A tyrosine on a loop marks one edge of this site on a jacalin-type lectin domain-containing protein from ginger, Zingiber officinale. Nearby lie a leucine, a phenylalanine, a lysine, two histidines and several glycines. The binder was a helical miniprotein of 94 residues. Every structure and effect described here was predicted, and no binding measurement contributed.

The target sequence: MGSFHNNIKIGPWGGHGEHNFDIGPSASQITRVVLHTGLVVDSLEIFYVTERNEAKTCRVGGTGGGFHEFELLPGEYINSMVGSIKTFYGETCIAKLGFKTNTGKKHGPFGHGGGMEFTVPVLDGRIVGFFGQFNSYLNGIGVYLAPK

The starting binder: MKEEKENIEEILELLQDDEVSKEDKKDLIEEFAFEVAYLAKLMAEEKGEKFDGKKVLELLKEYSGGFMEDIEEEVGMPIEKYNKMIKKQIKVYQ

In the starting model, the binder's first helix lay against target L39 and K86. Its second ran from target H68 and H112, past L39, to F88 and Y89, and its fifth also reached Y89. Each variant was built on, and compared with, the baseline, the best design up to that point.

Introducing D27→S and E31→D in the second helix improved predicted binding. Binder D27 had sat near the like charge of target D42. Serine removed that pairing, stayed against target G65 and hydrogen-bonded to the backbone of T37. Binder D31, though still near D42, kept the glutamate's bond to the target's L39 backbone. Reduced repulsion may explain the gain, but the edits were not separated. Both entered the baseline.

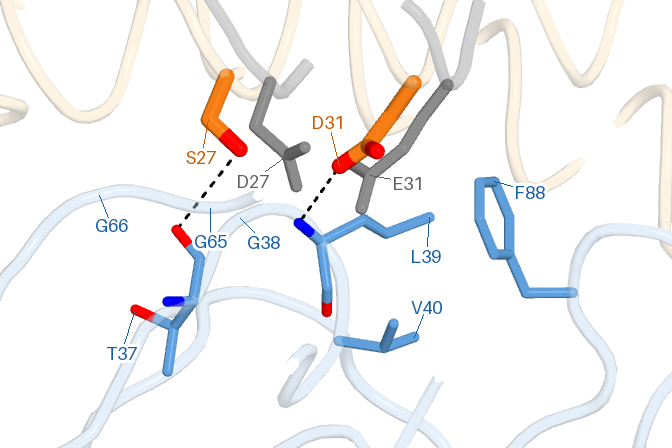
E31→D and D27→S near target T37, G38, L39, G65 and F88, with old side chains gray, new ones orange and target residues blue. In every panel, a dashed line is a polar contact in that particular model; the text counts only contacts that most of the models share.

What D24→L, D31→V and Q89→I produced was much weaker predicted binding. The binder's D24 had hydrogen-bonded to target H68 and H112, its D31 to the L39 backbone, and its Q89 to target Y89. Hydrocarbon side chains cannot make those bonds, which may be why the binder settled elsewhere, with its L24 against target I8 and L145. The baseline stood.

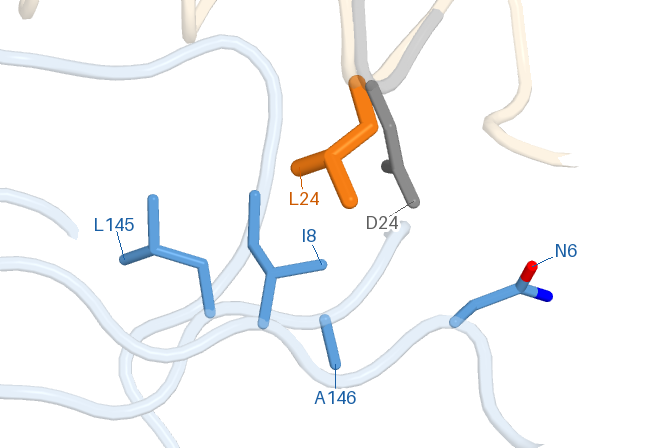
D24→L near target I8 and L145, with the old binder laid onto the new pose.

The binder bearing N7→E, E10→T and E23→W was predicted to engage far less tightly than the baseline, and it could not be placed reliably. In the first helix, binder N7 had bonded to target K86 and the T87 backbone, while E10 formed a salt bridge with K86. Glutamate lacks asparagine's hydrogen-bond donor and threonine has no charge, so this network probably suffered. The edits were dropped.

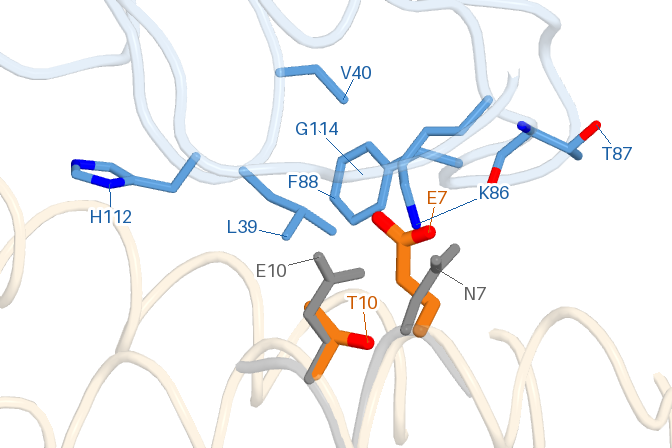
N7→E and E10→T laid onto the earlier pose, near target L39, K86, T87 and G114.

With E3→K, I11→Q, E23→R and E35→M in place, the target was engaged far worse in the prediction, with no dependable pose. Binder I11 had rested on target L39, and E35 had lain against F88 while bonding to the Y89 backbone. The edits made the first contact polar and removed the carboxylate from the second. Either could have mattered, as could the added positive charge. None was kept.

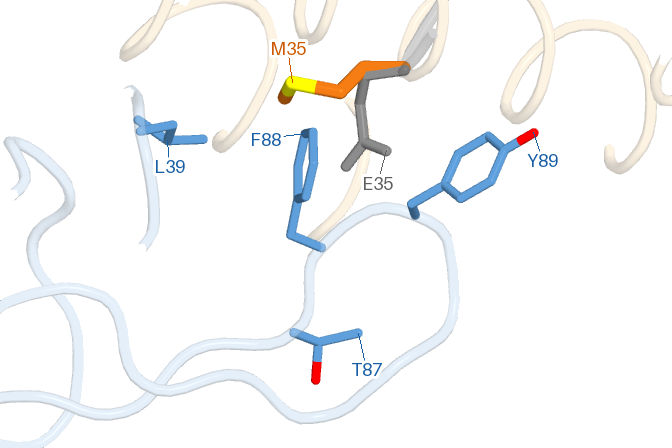
E35→M laid onto the earlier pose, near target F88 and Y89.

With V20→I, D31→E and F34→G, the binder's modelled hold loosened. Binder I20 touched target H112 as valine had, and E31 regained contact with G38. Glycine, however, only grazed the target's Y89, which F34 had covered, and binder E35 and Q89 lost their hydrogen bonds to that residue. Removing the ring plausibly unsettled this corner, and glycine also tends to weaken helices. The baseline was retained.

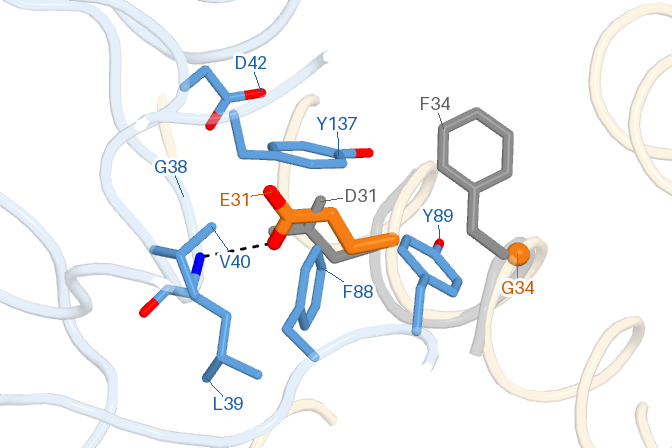
D31→E and F34→G near target G38, L39, D42, F88 and Y89.

For the E3→D and E35→R variant, predicted engagement faded sharply. Binder D3 gained a contact with target T87. R35 still lay against target F88 but lost the bond to the Y89 backbone, and binder F34 came away from Y89. Arginine cannot accept a hydrogen bond as glutamate does, a likely contributor to the decline. Both edits were discarded.

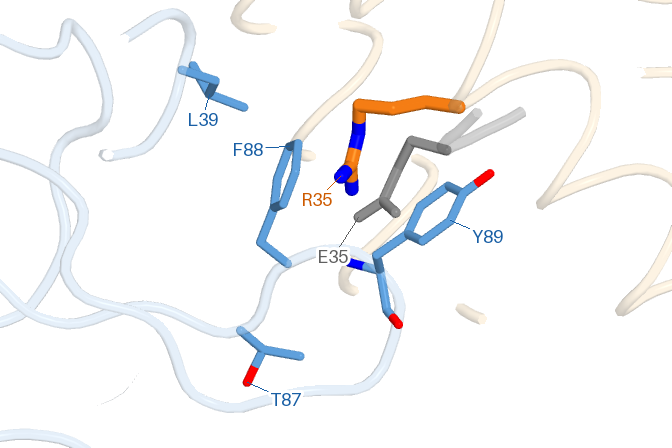
E35→R near target F88 and Y89.

Introducing E10→Q and E35→D brought a steep decline in predicted binding and left the pose uncertain. Both edits were chemically modest. Glutamine at binder position 10 nevertheless gave up the charge that paired with target K86, and aspartate at 35 may have been too short to reach the Y89 backbone. The baseline did not change.

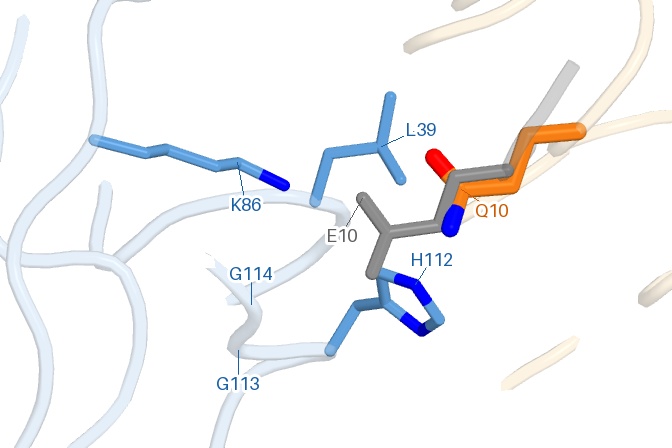
E10→Q near target L39, K86, G113 and G114.

I11→V, E23→M, L28→V and F34→V produced far weaker computed binding, without a trustworthy pose. Binder I11 and L28 had flanked target L39, and F34 had met Y89. Valine is hydrophobic too, but smaller and less favorable in a helix, so three of them may have left gaps. Methionine also gave up binder E23's bond to the target's F67 backbone. The variant was set aside.

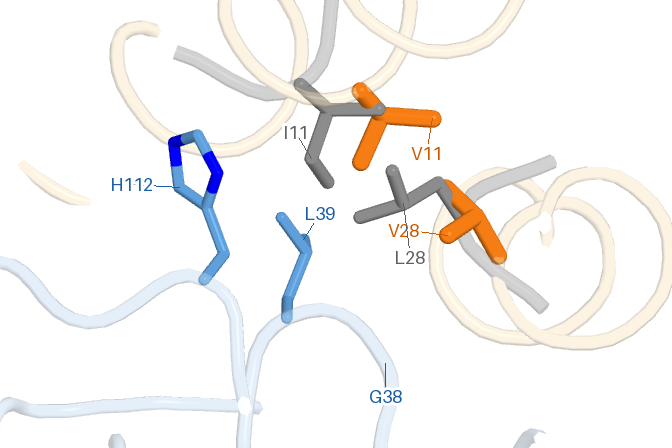
L28→V and I11→V near target G38, L39 and H112.

The binder bearing E10→N, I11→Y and F34→R was modelled as engaging much less tightly, and its position was unresolved. Asparagine could not replace the salt bridge to target K86, tyrosine may have crowded L39, and arginine brought charge to a nonpolar contact with Y89. Their separate effects were unknown, and none went forward.

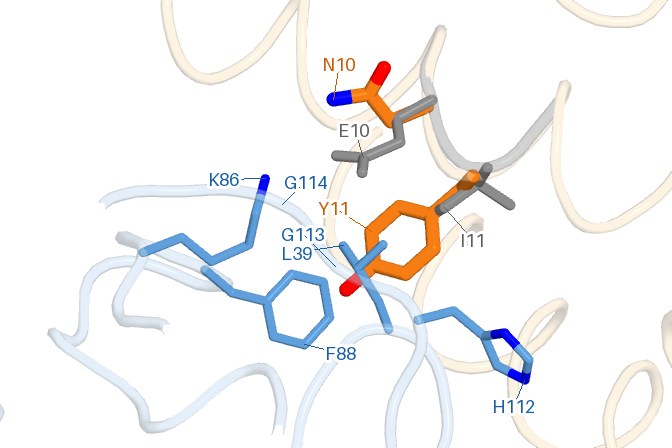
E10→N and I11→Y laid onto the earlier pose, near target L39, K86 and G114.

With N7→Y, I11→Y and E35→F in place, predicted engagement was far worse than the baseline's, and no convincing pose emerged. Three rings replaced binder side chains that had fitted around target L39 and F88. They probably demanded too much room, while displacing the groups that bonded to target K86 and the T87 and Y89 backbones. These edits were also left behind.

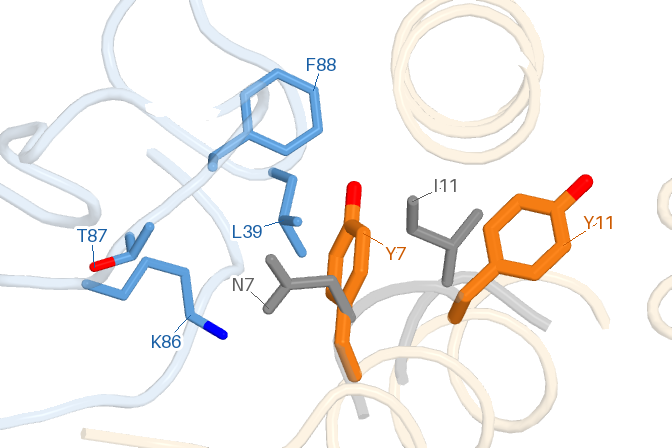
N7→Y and I11→Y laid onto the earlier pose, near target L39, K86, T87 and F88.

With E23→D, L28→E and Y38→F, the predicted hold loosened greatly and the pose became doubtful. Binder L28 had covered target G38 and L39, where a carboxylate would be costly to bury. That seemed a likelier cause than shortening binder E23 or removing the hydroxyl from binder Y38, though neither was cleared. The baseline remained.

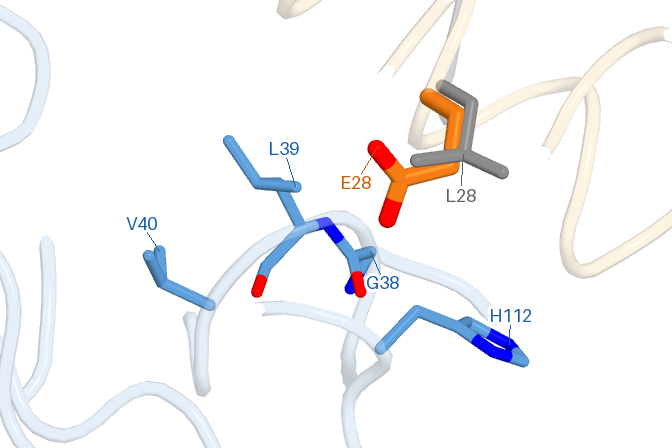
L28→E laid onto the earlier pose, near target G38 and L39.

The V20→I, V92→K and Y93→F variant's predicted engagement intensified. In the fifth helix, binder V92 had made no lasting target contact, whereas the longer lysine hydrogen-bonded to target Y89. Binder position 93 exchanged its hydrogen bond to Y89 for packing against it, and I20 stayed on target H112. A fuller enclosure of the tyrosine may account for the gain. All three edits joined the baseline.

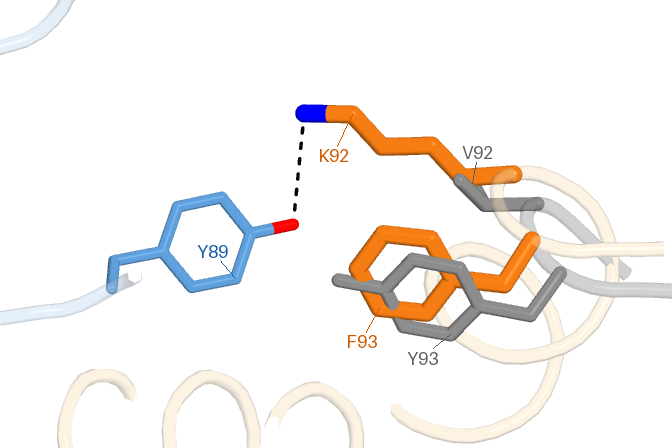
Y93→F and V92→K beside target Y89.

Introducing E3→Y, E10→W, L14→Q and I20→L caused a large fall in predicted binding, with no reliable placement. Tryptophan removed the binder's salt bridge to target K86 and added bulk beside the G114 backbone. Binder L14 and I20 had both touched target H112, so that contact may have suffered as well. The edits were not adopted.

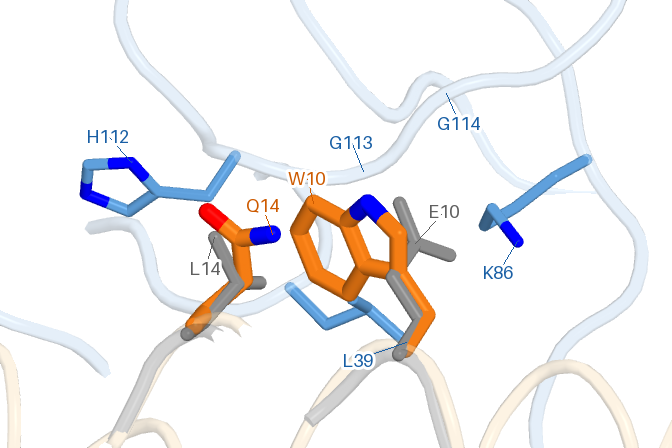
E10→W and L14→Q laid onto the earlier pose, near target K86, H112 and G114.

What S27→Y, L28→Y and Y38→F produced was much weaker modelled binding and an uncertain pose. Binder S27 and L28 had lain against target G65 and G38, respectively. Glycines let a helix approach closely, and two adjacent tyrosines may have prevented that approach. The baseline was kept.

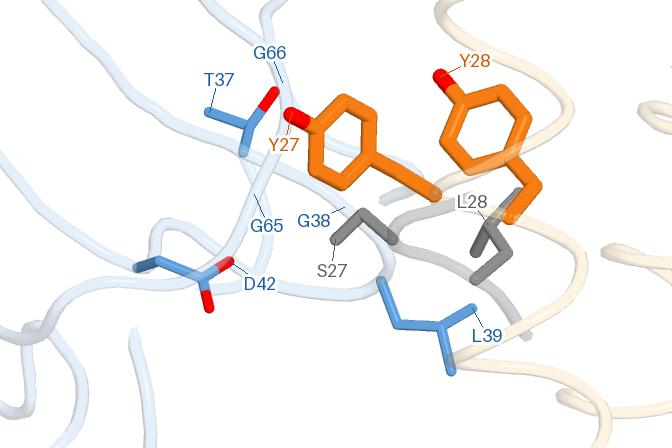
S27→Y and L28→Y near target G38, L39, G65 and G66.

The binder bearing D31→L and K92→Y was predicted to engage far less tightly, and it found no dependable pose. Leucine resembles aspartate in shape but could not make binder D31's bond to the target's L39 backbone. Tyrosine replaced the lysine that had bonded to target Y89. As with the earlier valine at binder position 31, the missing hydrogen-bond acceptor was a plausible cause. Neither edit was retained.

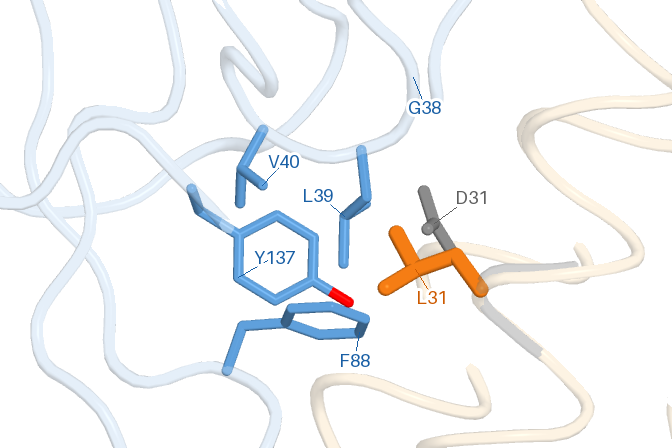
D31→L laid onto the earlier pose, near target G38, L39 and F88.

With S27→H, F34→M, V36→T and E72→L in place, the target was engaged better in the prediction. Binder H27 lay across target G65 and G66 and bonded to the G65 backbone, as the starting aspartate had, but without a negative charge near D42. Binder M34 preserved the contact with target Y89. Binder T36 and L72 made no steady target contact, so the interface did not explain any part they played. Although some packing was lost elsewhere, all four edits entered the baseline.

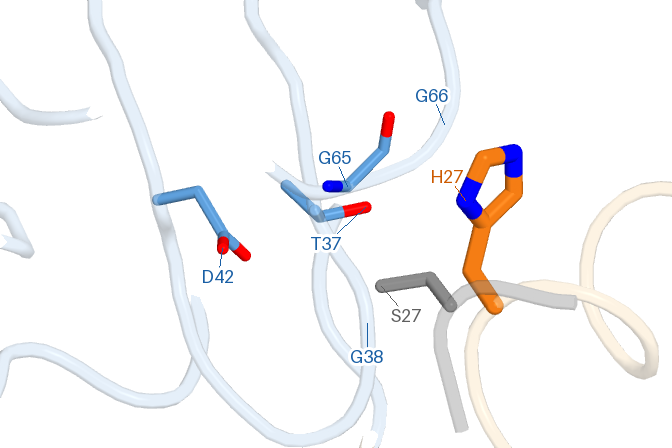
S27→H near target G38, D42, G65 and G66.

With E10→Y, I20→T, L28→E and E35→Q, the computed hold loosened severely, leaving no credible pose. The binder lost its charged partner for target K86, gained a carboxylate facing L39, and had its contacts with H112 and the Y89 backbone altered. Any of these could have contributed, and the variant was dropped.

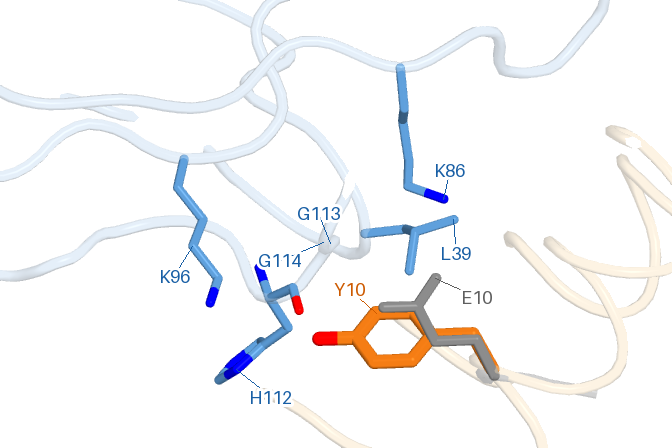
E10→Y laid onto the earlier pose, near target L39, K86, G113 and G114.

The best design carried V20→I, D27→H, E31→D, F34→M, V36→T, E72→L, V92→K and Y93→F. Its predicted binding was far better than that of the start, and its interface was modelled with confidence.

Its sequence: MKEEKENIEEILELLQDDEISKEDKKHLIEDFAMETAYLAKLMAEEKGEKFDGKKVLELLKEYSGGFMEDILEEVGMPIEKYNKMIKKQIKKFQ

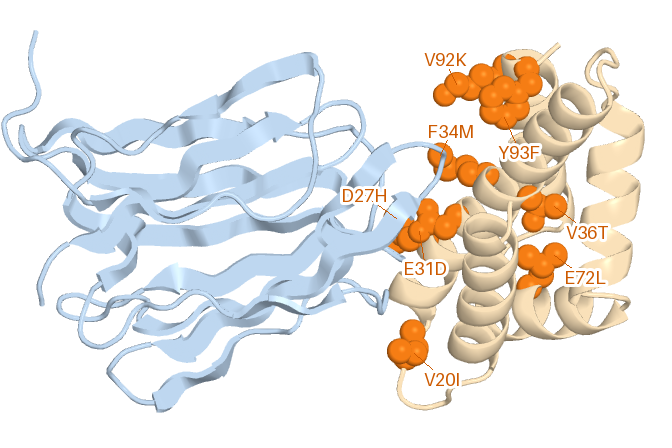
The final complex, with the target pale blue, the binder pale orange and side chains that differ from the start as orange spheres.

Because edits always came in groups, the preferences at single positions remained inferences. The predictions favored medium-sized aliphatic side chains, binder I11 and L28, on target L39, and likewise L14 and I20 on H112. They favored polar partners around these: binder N7 and E10 for target K86, D24 for the two histidines, D31 for the L39 backbone and E35 for the Y89 backbone. Binder position 27 did well with serine or histidine beside target G65. Target Y89 was best served by enclosure, with packing from binder M34, Y38 and F93 and hydrogen bonds from binder Q89 and K92.

The predictions disfavored every variant that replaced binder E10, I11, L28 or E35. They also argued against nonpolar side chains at binder positions 24 and 31, glycine at 34, and bulky rings or buried charge against target L39.